# Shaping a nanobody against ribosomal protein uL23

A tyrosine near the start of the target's chain marks one end of this binding site, which stretches past a helix ending in phenylalanine to loops rich in polar side chains. The target is large ribosomal subunit protein uL23 from Candidatus Woykebacteria, possibly just one domain of it, and the binder is a 120-residue nanobody. All structures and binding outcomes here were computed, and none was measured.

Target sequence: MKYIIKKPIFSEKSLAETESKKYTFEVEAKANKHQIRSAIEKAFNVNVLDIKTRIIHGKQKRNFRTRTAYSLSDKKIATVLVKADQKIDIFERKEK

Starting nanobody: QVQLQESGGGLVQPGGSLRLSCAASGLTFIYYRMSWYRQAPGKERELVATTGVSVSNAQYADSVKGRFTISRDNAKNTVSLQMNSLKPEDTAVYYCNLEDAARFEPPDYWGQGTQVTVSS

Numbering runs sequentially along each chain, without an antibody scheme. Every round made replacements in the nanobody and compared the result with the incumbent, the best design so far.

## Round 1: Positions 53, 54 and 56

Val53→Tyr, Ser54→Met and Ser56→Pro, all in CDR2, were together predicted to bind worse. Val53 had rested against target Phe44, and Ser54 had hydrogen-bonded to the backbone of target Asp89. Methionine lacks that hydroxyl, a possible cost, but the variant could not be placed reliably.

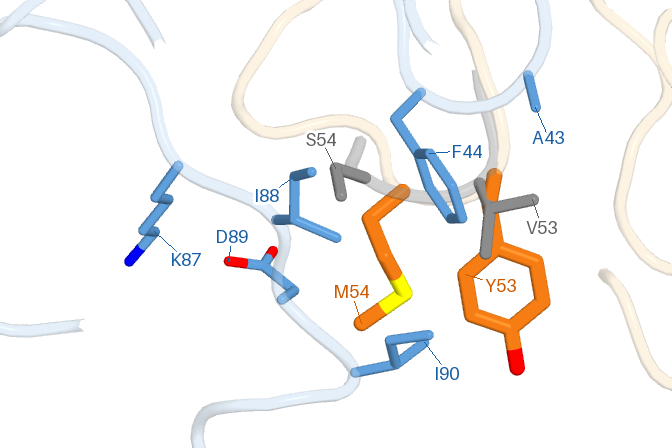
Val53→Tyr and Ser54→Met near target Ala43, Phe44 and Asp89, with old side chains gray, new ones orange and target residues blue. These views use one predicted model apiece and draw its polar contacts as dashes; the text counts only contacts that most of the models share.

## Round 2: Positions 31 and 104

With Tyr31→Met and Phe104→His, predicted affinity decreased sharply. In CDR1, Tyr31 had touched target Ile5 and Phe44, while CDR3's Phe104 lay among target Tyr3, Ile4, Ala31 and their neighbors. Two large nonpolar contacts may have suffered at once, though the new binding geometry was uncertain.

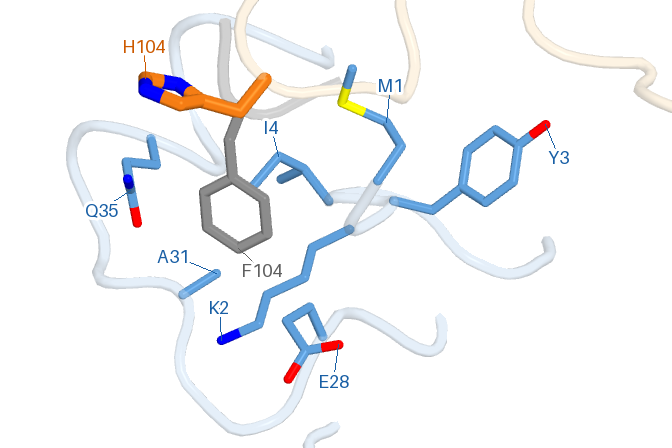
Phe104→His beside target Tyr3, Ile4, Ala31 and Gln35.

## Round 3: Positions 57, 59 and 100

Asn57→Arg, Gln59→Asn and Asp100→Asn scored far below the incumbent. Asn57 had hydrogen-bonded to the backbones of target Phe44 and Lys87, a short reach that probably suits arginine poorly. Gln59 had touched target Asn45, and Asp100 had bonded to target Tyr3. No dependable model showed which contacts survived.

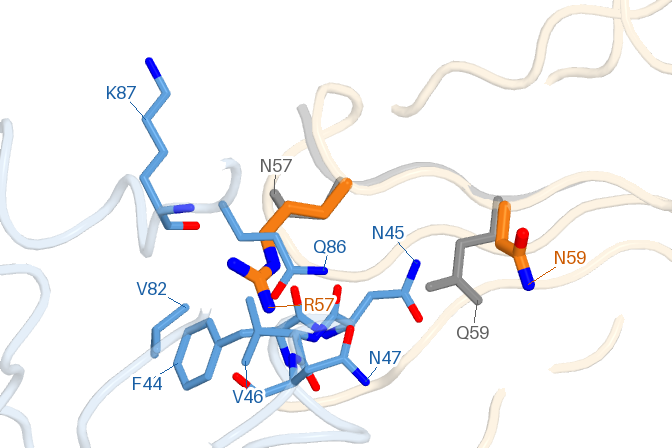
Asn57→Arg and Gln59→Asn, laid onto the earlier design's pose, near target Phe44, Asn45 and Lys87.

## Round 4: Positions 32 and 57

Tyr32→Phe with Asn57→Gly was predicted to bind worse. Tyr32 had only grazed target Ala43, so losing the hydrogen-bonding amide of Asn57 seems the likelier cause, although the variant's placement was unclear.

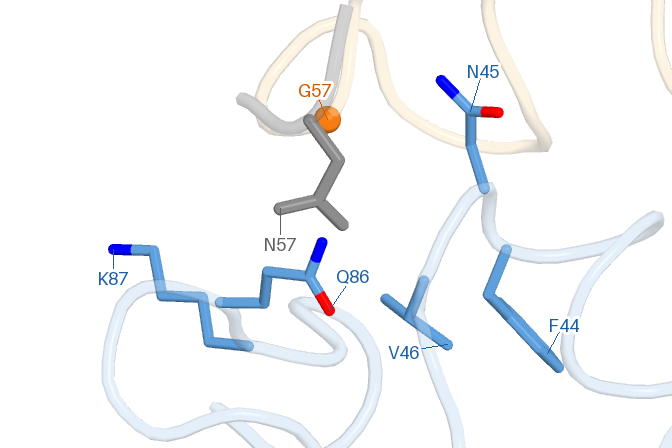
Asn57→Gly near target Phe44, Asn45 and Lys87.

## Round 5: Positions 59, 99 and 103

Gln59→Ser, Glu99→Thr and Arg103→Val left predicted affinity about level, and the starting design remained the incumbent. The salt bridge from position 99 to target Lys42 disappeared. However, Ser59 and the nanobody's Arg33 gained hydrogen bonds to target Asn45, and Val103 touched target Met1 as well as Tyr3. Gains and losses may have cancelled.

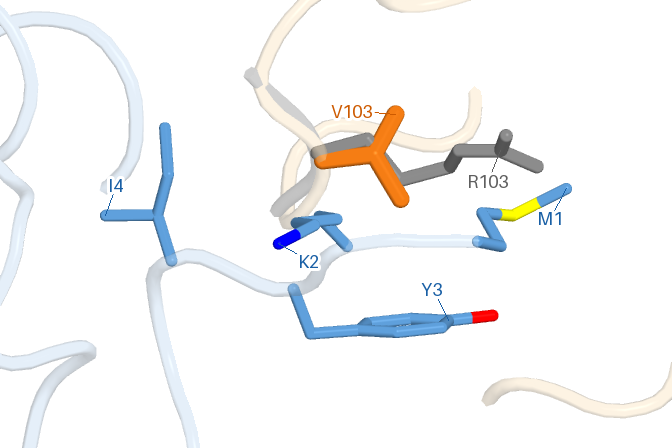
Arg103→Val beside target Met1 and Tyr3.

## Round 6: Positions 28 and 32

Thr28→Glu and Tyr32→Val, both in CDR1, scored above the incumbent and were carried forward. Position 28 made no lasting contact before or after, and Val32 merely brushed target Ala43, as tyrosine had. Elsewhere, the nanobody's Arg103 took over from Asp100 in hydrogen-bonding to target Tyr3. The contacts offer no clear explanation for the gain.

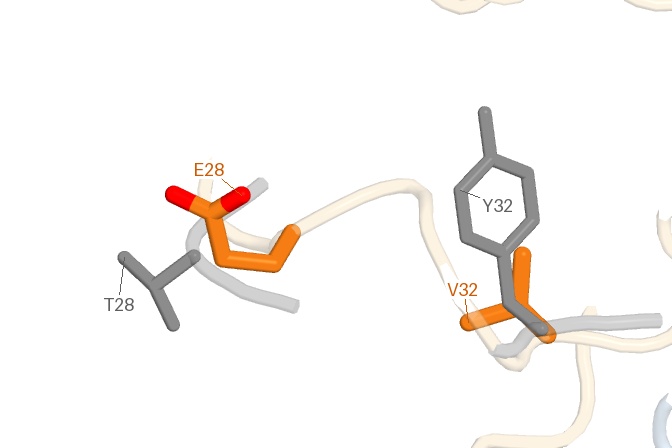
Tyr32→Val and Thr28→Glu, with no target residue close enough to draw.

## Round 7: Positions 52 and 53

Predicted affinity decreased with Gly52→Pro and Val53→Phe. Proline pressed against target Phe44 and Asn45, which glycine had only skirted. Phe53 kept the backbone hydrogen bond to target Ala43 and also reached Ile90. The extra contact did not pay, perhaps because the loop became crowded.

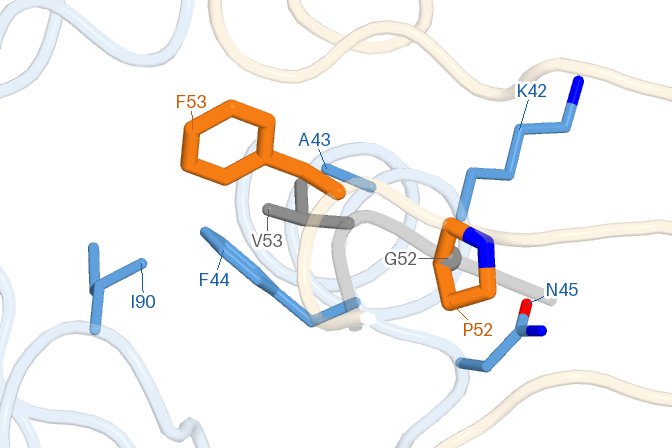
Val53→Phe and Gly52→Pro near target Phe44, Asn45 and Ile90.

## Round 8: Positions 31 and 57

The pair Tyr31→Phe and Asn57→Gln scored below the incumbent. Phe31 preserved the contacts with target Ile5 and Phe44, but Gln57 lost the hydrogen bonds to the backbones of target Phe44 and Lys87. One extra methylene probably moved the amide out of position.

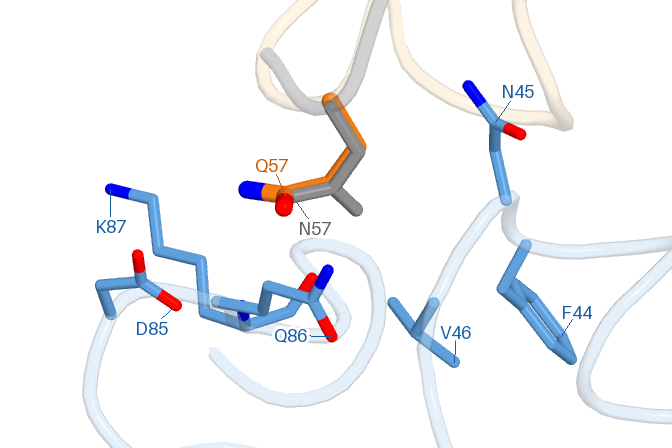
Asn57→Gln near target Phe44, Gln86 and Lys87.

## Round 9: Positions 103 and 104

Arg103→Tyr and Phe104→Asp made little difference to predicted affinity and were not retained. Tyr103 still touched target Tyr3 but no longer hydrogen-bonded to it. Asp104 gave up contact with target Glu28 and Ala31 while bonding to target Gln35 and the Lys2 backbone. Polar bonds may have made up for the missing ring.

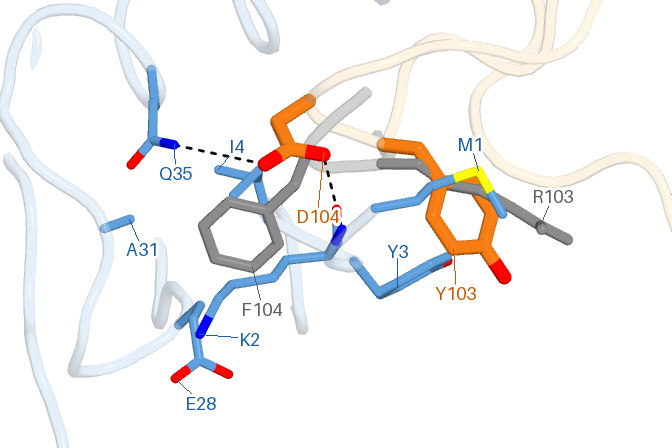
Phe104→Asp and Arg103→Tyr near target Lys2, Tyr3 and Gln35.

## Round 10: Positions 54 and 56

Ser54→Pro plus Ser56→His was predicted to bind much worse. In the incumbent, both serines hydrogen-bonded to target Asp89. Small hydroxyls suit a carboxylate, whereas proline cannot donate a hydrogen bond and histidine is bulkier. That may explain the drop, but no trustworthy complex emerged.

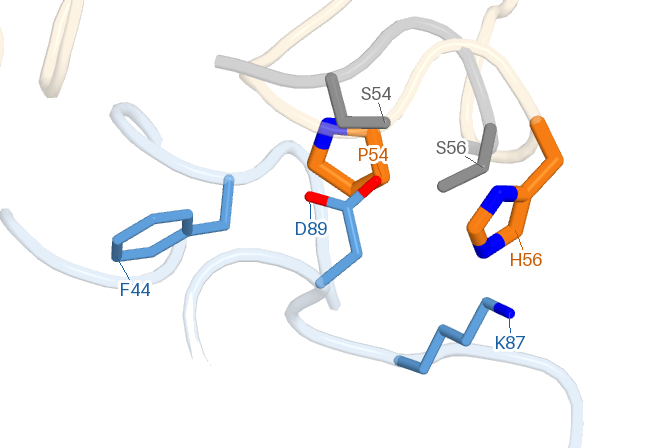
Ser56→His and Ser54→Pro near target Lys87 and Asp89.

## Round 11: Positions 52, 57 and 104

The combination of Gly52→Asn, Asn57→Tyr and Phe104→Asn scored far below the incumbent. It added bulk beside the target's helix end, removed the amide that bonded to the target backbone, and took away the ring beside target Ile4. Without a reliable structure, the causes could not be separated.

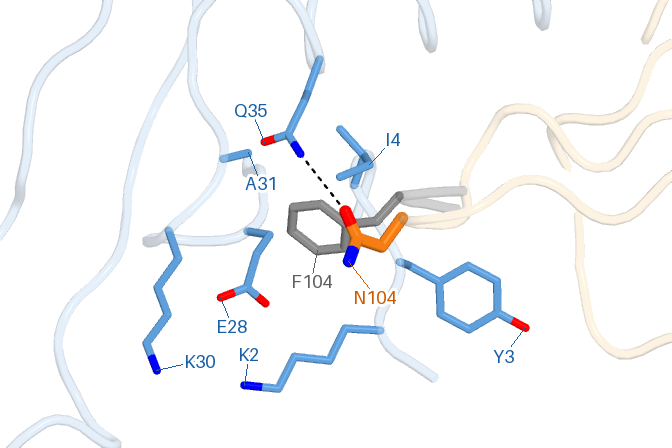
Phe104→Asn near target Lys2, Ile4 and Gln35.

## Round 12: Positions 54 and 58

After Ser54→Tyr and Ala58→Leu, predicted affinity decreased. Tyr54 lay against target Phe44, Asp89 and Ile90 but lost serine's hydrogen bond to Asp89. Position 58 stayed at the fringe of target Asn45. A broad ring appeared to be a poor substitute for a well-placed hydroxyl.

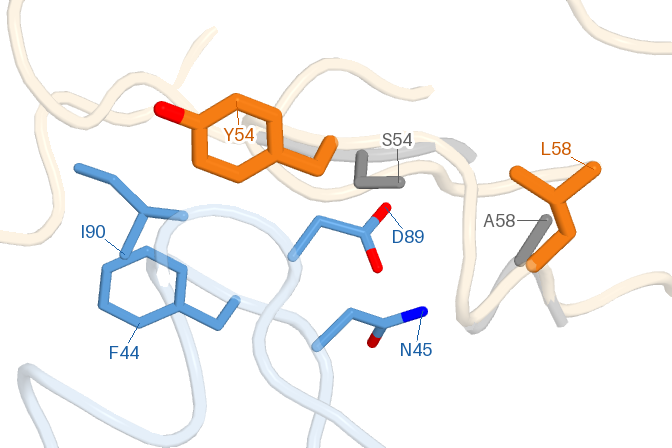
Ser54→Tyr and Ala58→Leu near target Phe44, Asn45 and Asp89.

## Round 13: Positions 52, 103 and 104

Gly52→Thr, Arg103→His and Phe104→Ile were predicted to bind worse. Thr52 hydrogen-bonded to the backbone of target Ala43, while the nanobody's Val53 lost its own bond there. His103 dropped the hydrogen bond to target Tyr3, and Ile104 no longer reached target Glu28, Ala31 or Gln35. Any of these losses could have mattered.

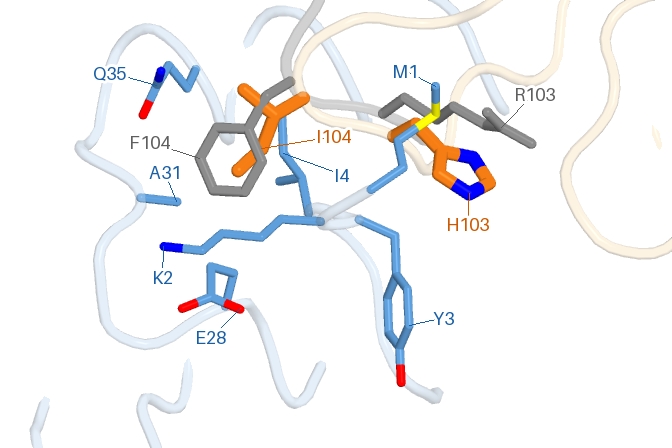
Phe104→Ile and Arg103→His near target Tyr3, Ile4 and Gln35.

## Round 14: Positions 29, 53 and 99

Predicted affinity increased with Phe29→Ser, Val53→Leu and Glu99→Asp, giving a new incumbent. Ser29 touched target Tyr3, which phenylalanine had ceased to do, and the nanobody's Glu28 gained a hydrogen bond to that tyrosine. Leu53 kept valine's contacts with target Ala43 and Phe44, while the shorter Asp99 lost the salt bridge to target Lys42. A closer fit around Tyr3 may have helped, but no replacement was tested alone.

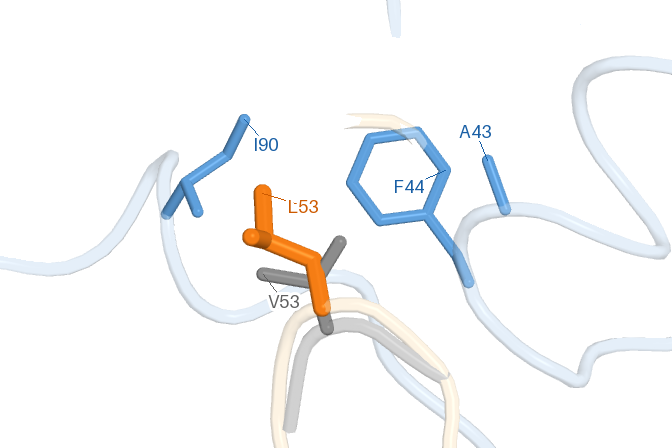
Val53→Leu near target Ala43, Phe44 and Ile90.

## Round 15: Positions 55 and 107

Val55→Thr in CDR2 and Pro107→Ala in CDR3 scored above the incumbent and joined the design. Neither position held a persistent target contact before or after, though the nanobody's Phe104 newly touched target Lys30. Removing proline might have let CDR3 settle differently, but the contacts leave the reason open.

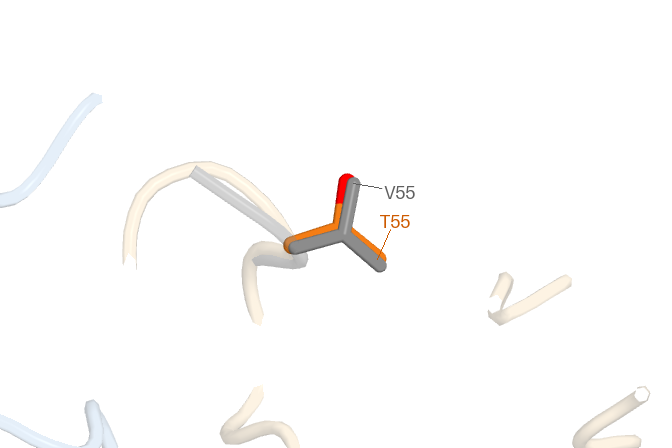
Val55→Thr, with no target residue close enough to draw.

## Round 16: Positions 52 and 53

Gly52→Pro with Leu53→Val was predicted to bind far worse. Val53 kept leucine's contacts, while proline again pressed on target Phe44 and Asn45. Nearby, the nanobody's Ser56 lost contact with target Lys87, and Asn57 sat less closely against target Asn45. As in round 7, proline may have disturbed the loop's fit.

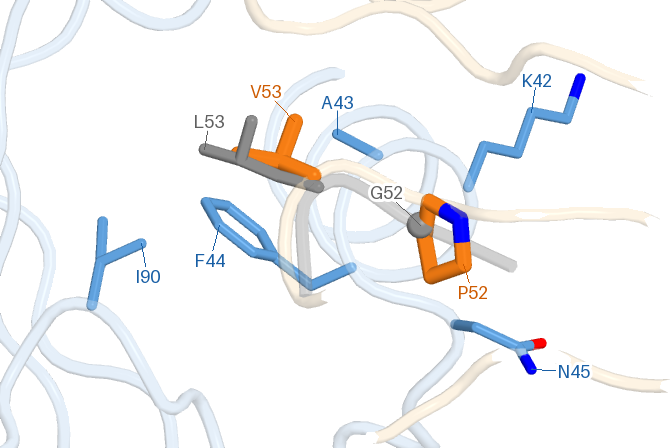
Leu53→Val and Gly52→Pro near target Ala43, Phe44 and Asn45.

## The resulting design

The best design came from round 15 and carried Thr28→Glu, Phe29→Ser, Tyr32→Val, Val53→Leu, Val55→Thr, Glu99→Asp and Pro107→Ala. It was predicted to bind far better than the starting nanobody, with moderate confidence in the modelled interface.

Final nanobody: QVQLQESGGGLVQPGGSLRLSCAASGLESIYVRMSWYRQAPGKERELVATTGLSTSNAQYADSVKGRFTISRDNAKNTVSLQMNSLKPEDTAVYYCNLDDAARFEPADYWGQGTQVTVSS

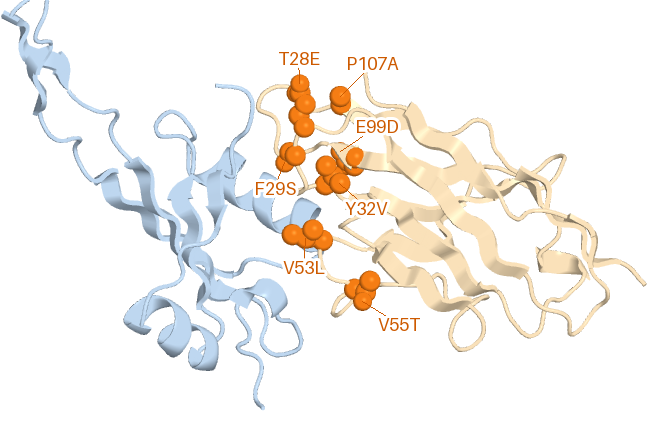
The whole final complex, with the target pale blue, the nanobody pale orange and side chains that differ from the start as orange spheres.

## What this target wants

The predictions favor small, precisely placed polar groups in CDR2: Asn57 for the backbones of target Phe44 and Lys87, and Ser54 and Ser56 for target Asp89. They also favor glycine at 52 and a moderate aliphatic side chain at 53, which shared target Phe44 with aromatic Tyr31. Every variant that replaced Gly52, Ser54 or Asn57 scored lower, although each carried other replacements too.

Around target Tyr3, the favored arrangement combined the nanobody's Glu28, Ser29, Asp100 and Arg103, with Glu28 also forming a salt bridge to target Lys2. Phe104 supplied broad contact nearby, and aspartate, paired with Tyr103, was the only alternative tried there that held level. A salt bridge to target Lys42 appeared dispensable. Above all, the predictions argue against proline or aromatic bulk at positions 52 to 54, and against trading CDR2's hydrogen bonds for extra contact surface.